The target is the small ribosomal subunit protein uS8 from the Microgenomates group.

Target sequence: MIHQASDLPIRLKNGYLAKKPMIVVAHSKGTVSILELLKENRYISEFEIVEENNKKAITVTLLYTDKKPAITNVKIISKPGRRIYNPVKKLQPVLGGMGMALISTPQGIVTDTKAREVGIGGEVLFYIW

Starting binder: SNHPGDTPEQTTMRLKMRIAMIFGRELMRMPRENPGASREEVMEMARVIAENLRDNLRLHFGQ

All the structures and binding effects described here are computed, not measured.

Would making L15N and I22N give us a better binder? No, a far worse one, the prediction says. On the binder's first helix, L15 rests against target V50, E51, E52 and K55, and I22 against target E48 and T59. With both made polar, no reliable bound structure emerges, probably because asparagine covers this strand surface poorly. The starting design remains the baseline.

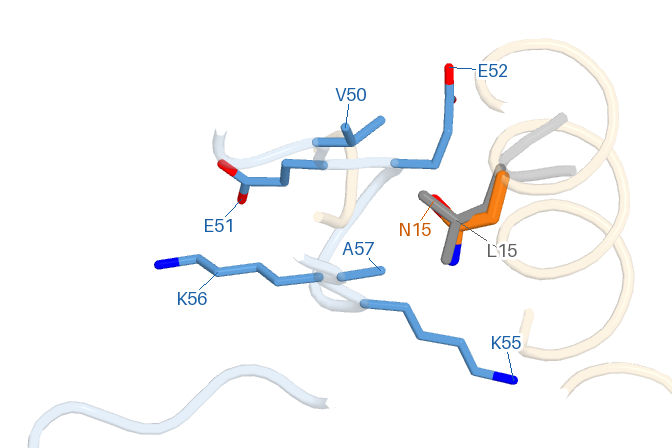
L15N overlaid on the earlier pose near target V50, E52 and K55, with the old side chain gray, the new one orange and target residues blue. Throughout, dashed lines are the polar contacts of just the one model drawn; the description keeps to bonds found in a majority of the models.

Are L15F and L59A good or bad for predicted binding? Very bad. Binder L59, on the second helix, only grazes target R11, so suspicion falls on position 15. Phenylalanine is hydrophobic, but its rigid ring may not fit where leucine does. The binder again finds no convincing placement, and we drop both edits.

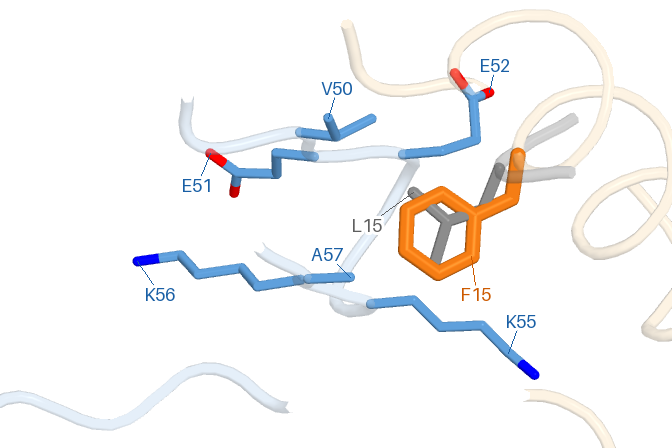
L15F near target V50, E51, E52 and K55.

Is the I49M variant expected to keep, gain or lose binding? It is likely to gain. On the second helix, I49 touches only target P21, while methionine reaches target M22 as well. Its longer, flexible side chain plausibly fills out this hydrophobic patch. I49M joins the baseline.

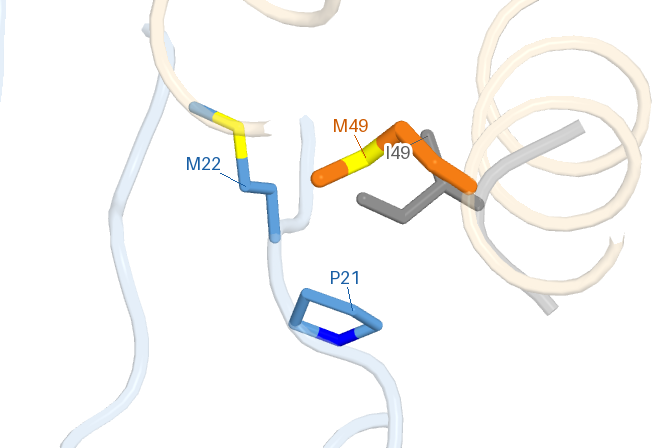
I49M beside target P21 and M22.

Does N52F hurt or help predicted binding? It hurts badly. Binder N52 lies against target K20 and P21 and hydrogen-bonds to the backbone of target M22. Phenylalanine keeps the packing but cannot make that bond, and binder M49 loses its touch on M22. A new salt bridge from binder D55 to target K20 apparently cannot compensate, so N52 stays.

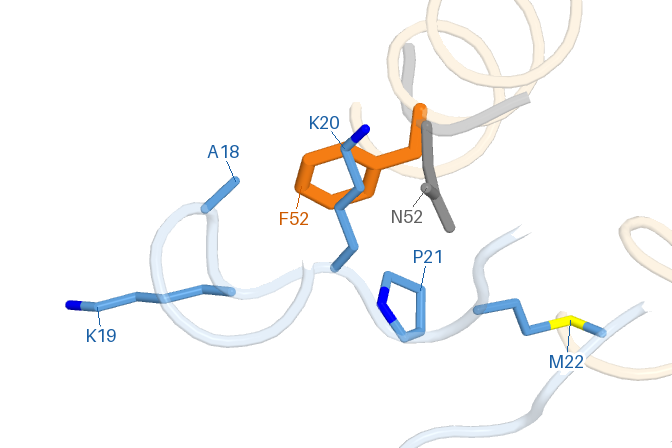
N52F beside target K20, P21 and M22.

Do I19V and I22F undermine what the baseline does well? Yes, severely, in the model. Binder I19 sits on target V24 and T59, and binder I22 now spans target E48, V50 and T59. Shrinking one while enlarging the other may spoil their shared fit around T59. The complex becomes too uncertain to read, and neither edit is kept.

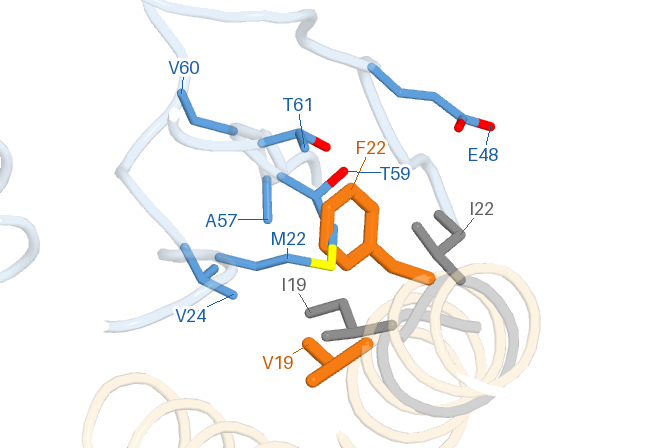
I19V and I22F overlaid on the earlier pose near target V24, E48 and T59.

Would I19V with F23L make a better binder? No, it is predicted to be far worse. Binder F23 covers target M22 and V24, next to I19 on the first helix. Both replacements are smaller, which could leave V24 poorly covered, though there is no dependable structure to check. The baseline stands.

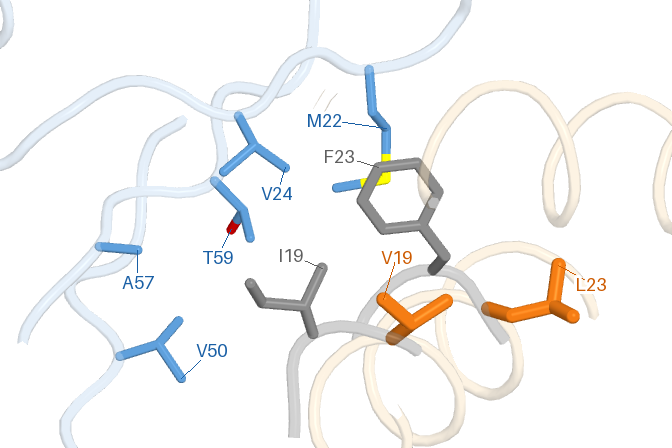
I19V and F23L overlaid on the earlier pose near target M22, V24 and T59.

Are N52S and L59V good or bad for modelled binding? Neither. Serine gives up target P21 but keeps target K20 and the hydrogen bond to the M22 backbone, suggesting that this bond matters more than bulk. Binder V59 only brushes target M1 and R11, where leucine had settled against R11. With no gain, the baseline is unchanged.

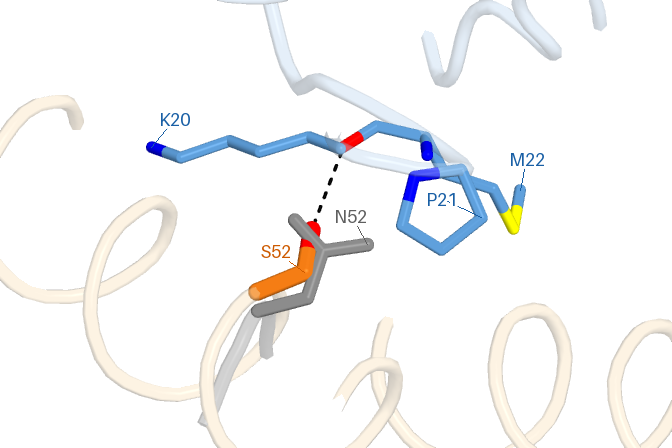
N52S beside target K20, P21 and M22.

Should we expect N52Y to keep, gain or lose binding? It is likely to lose a great deal. Tyrosine hydrogen-bonds to the backbone of target A18 instead of M22, and leaves P21. As with phenylalanine, binder M49 loses target M22 and binder I22 loses target V50. A large ring here seems to disturb its surroundings, so we keep asparagine.

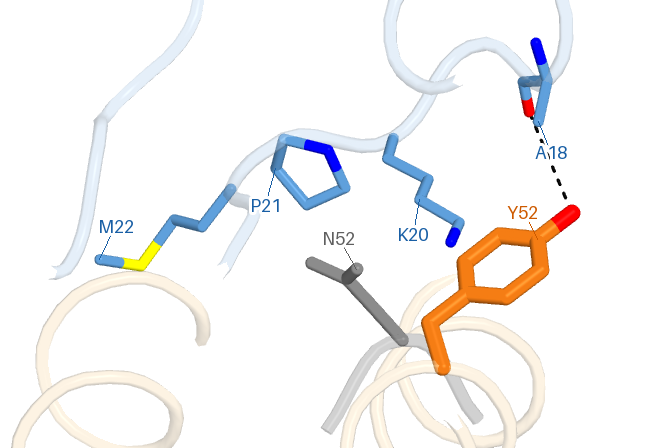
N52Y near target A18, K20, P21 and M22.

Do R18H and E26V hurt or help the binding prediction? They help. Binder H18 stays on target V50 and replaces arginine's salt bridge to target E52 with a hydrogen bond, giving up a bond to the E51 backbone. Binder V26 meets target M22 as glutamate did, but is a more natural partner for methionine.

Elsewhere, binder S1 gains hydrogen bonds to target E51 and E52, and binder R29 forms a salt bridge with target E46. We cannot divide the credit between these two first-helix edits, and both enter the baseline.

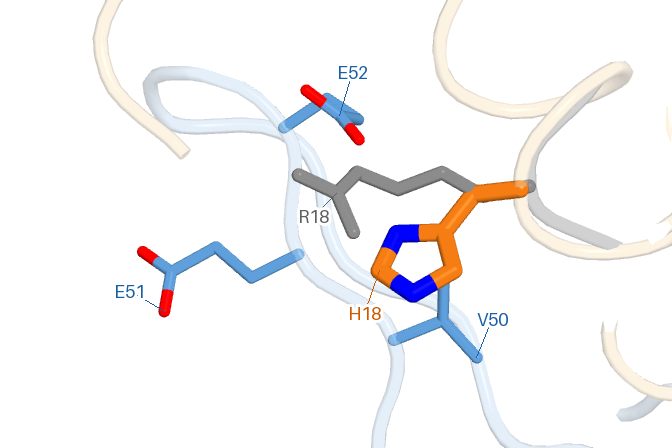
R18H beside target V50, E51 and E52.

Do D6E and N52S undermine the baseline? No, they are predicted to keep pace. Position 6, in the binder's opening loop, skims target N53 either way, and serine again preserves the bond to the target M22 backbone. Binder S1 loses its hydrogen bonds, perhaps offset by new salt bridges from binder R14 to target E52 and binder D55 to target K20. Neither edit carries forward.

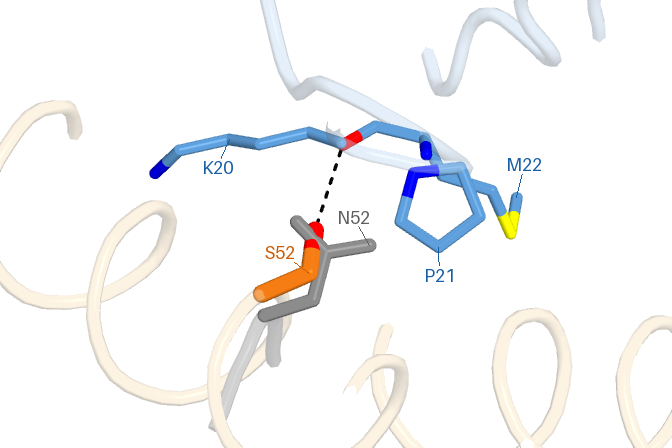
N52S near target K20, P21 and M22.

Would D6H and D55E give us a better binder? No, a worse one by prediction. On the second helix, E55 turns aspartate's faint contact with target K20 into a salt bridge, while H6 loses touch with target N53. Binder S1 also sheds its bonds, but that happened last round at no net cost, so the contacts do not fully explain the decline. We discard the pair.

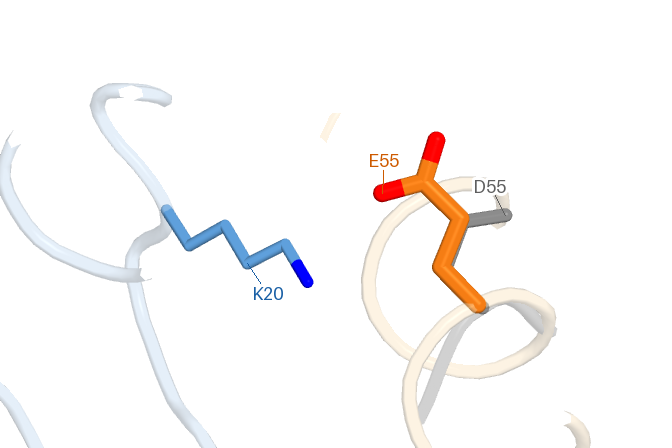
D55E beside target K20.

Are P4E and F23I good or bad for computed binding? Very bad. Binder P4 sits in the opening loop, hardly meeting target N53, whereas F23 covers target M22 and V24. No credible complex forms. Since F23L also appeared in a large loss, the missing ring is the likelier cause, though neither edit at 23 comes alone. The baseline holds.

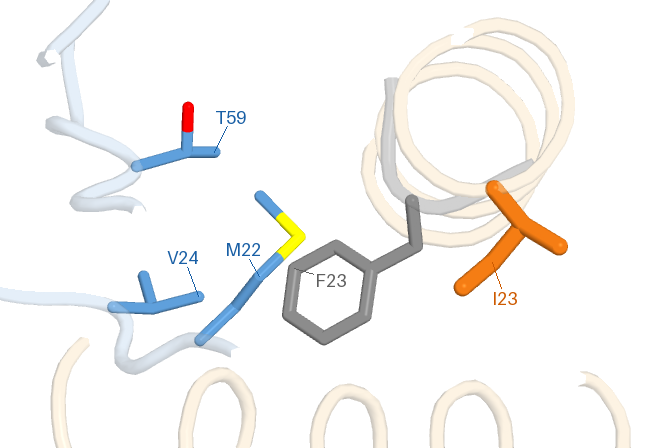
F23I overlaid on the earlier pose near target M22, V24 and T59.

Is a variant with P4R and I22L expected to keep, gain or lose binding? It is likely to lose. Binder R4 finds no lasting partner, and L22 keeps target E48 but lets go of V50 and T59. Leucine is the same size as isoleucine, so branching near the backbone may be what suits this spot. Both edits are left behind.

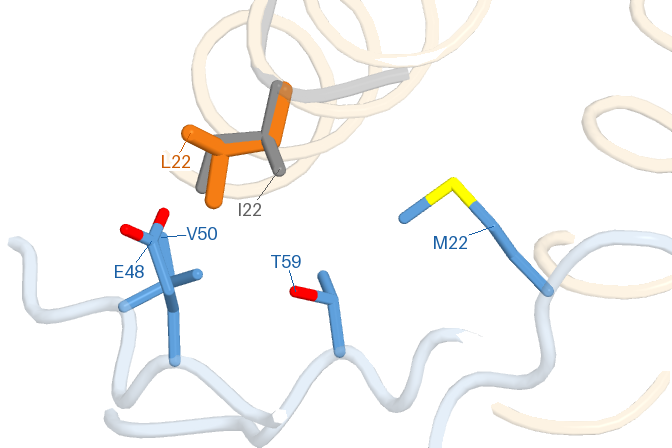
I22L near target E48, V50 and T59.

Do H18V and I22F hurt or help predicted binding? They hurt greatly. Valine cannot supply histidine's hydrogen bond to target E52, and phenylalanine may crowd the site formed by target E48, V50 and T59. As in the earlier I22F round, no trustworthy arrangement emerges, and the baseline stays.

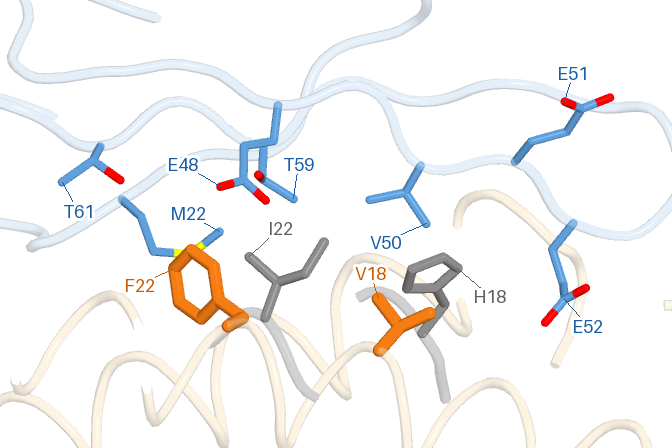
H18V and I22F near target E48, V50, E52 and T59.

Do I19V and D55L undermine the baseline's strengths? Yes, the predicted loss is large. Binder I19 reaches target V24, V50 and T59, but valine retains only T59. L55 loses aspartate's light touch on target K20, while binder H60 picks up target V25. Every variant containing I19V has fared badly, which suggests that its missing carbon matters, although it always has a companion edit. We keep neither change.

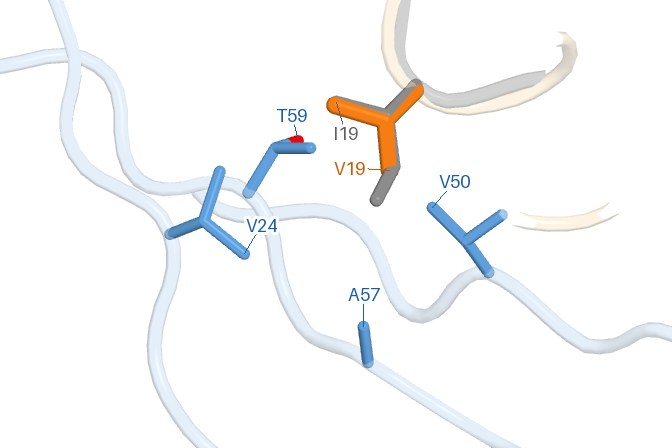
I19V near target V24, V50 and T59.

Would P31I and L59E make a better binder? Yes, a better one is predicted. Position 31, on the first helix, has no stable target contact before or after. E59 leaves target R11 and only grazes K20, and binder M30 loses target P21. These contacts do not explain the gain. Removing a helix-disrupting proline or adding negative charge near a lysine might contribute. Both edits join the baseline.

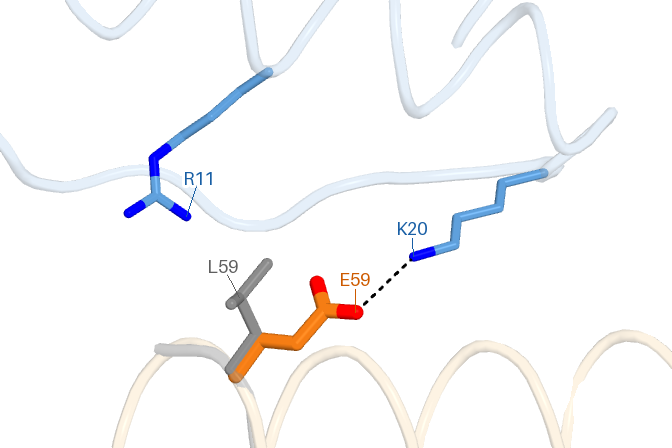
L59E near target R11 and K20.

Is P8E good or bad for predicted binding? Neither. Early in the first helix, binder P8 hydrogen-bonds through its backbone to target K55. Glutamate instead lies against that lysine and forms a salt bridge, apparently an even trade, so P8 stays.

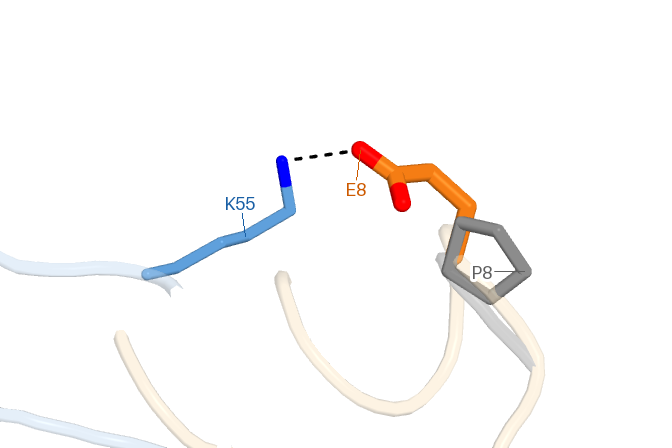
P8E beside target K55.

The best design carries R18H, E26V, P31I, I49M and L59E, and is predicted to bind far better than the start, with a confidently modelled interface.

Final binder: SNHPGDTPEQTTMRLKMHIAMIFGRVLMRMIRENPGASREEVMEMARVMAENLRDNLREHFGQ

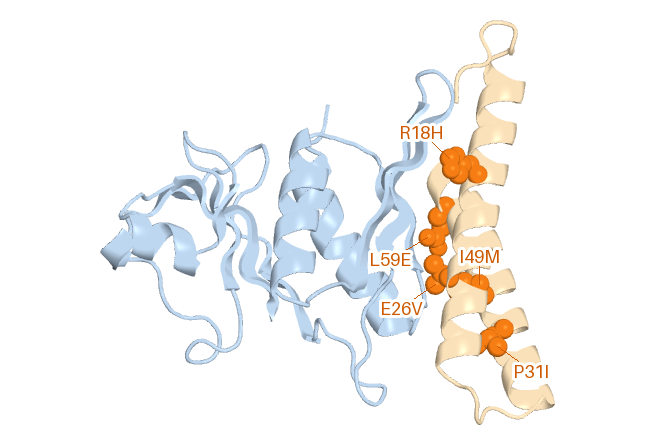
The final complex, with the target pale blue, the binder pale orange and side chains that differ from the start as orange spheres.

For this target, the predictions favor closely fitted hydrophobic side chains across the strand surface of M22, V24, V50 and T59. On the binder's first helix, that means leucine at 15, isoleucine at 19 and 22, and phenylalanine at 23. Every variant altering these loses ground, even with conservative swaps, though always in paired edits. Valine at 26 and methionine at 49 extend the coverage of target M22.

Around that core, the models favor polar partners. Binder 52 needs a small hydrogen-bonding side chain, asparagine or serine, for the target M22 backbone, and aromatic rings there are best avoided. Binder N56 also bonds to the target backbone, H18 to target E52, and T11 and the opening loop to target N53, while R25 and R29 pair with target E48 and E46. Extra salt bridges to target K20 or K55 bring no clear predicted gain, so preserving the core fit and backbone hydrogen bonds comes first.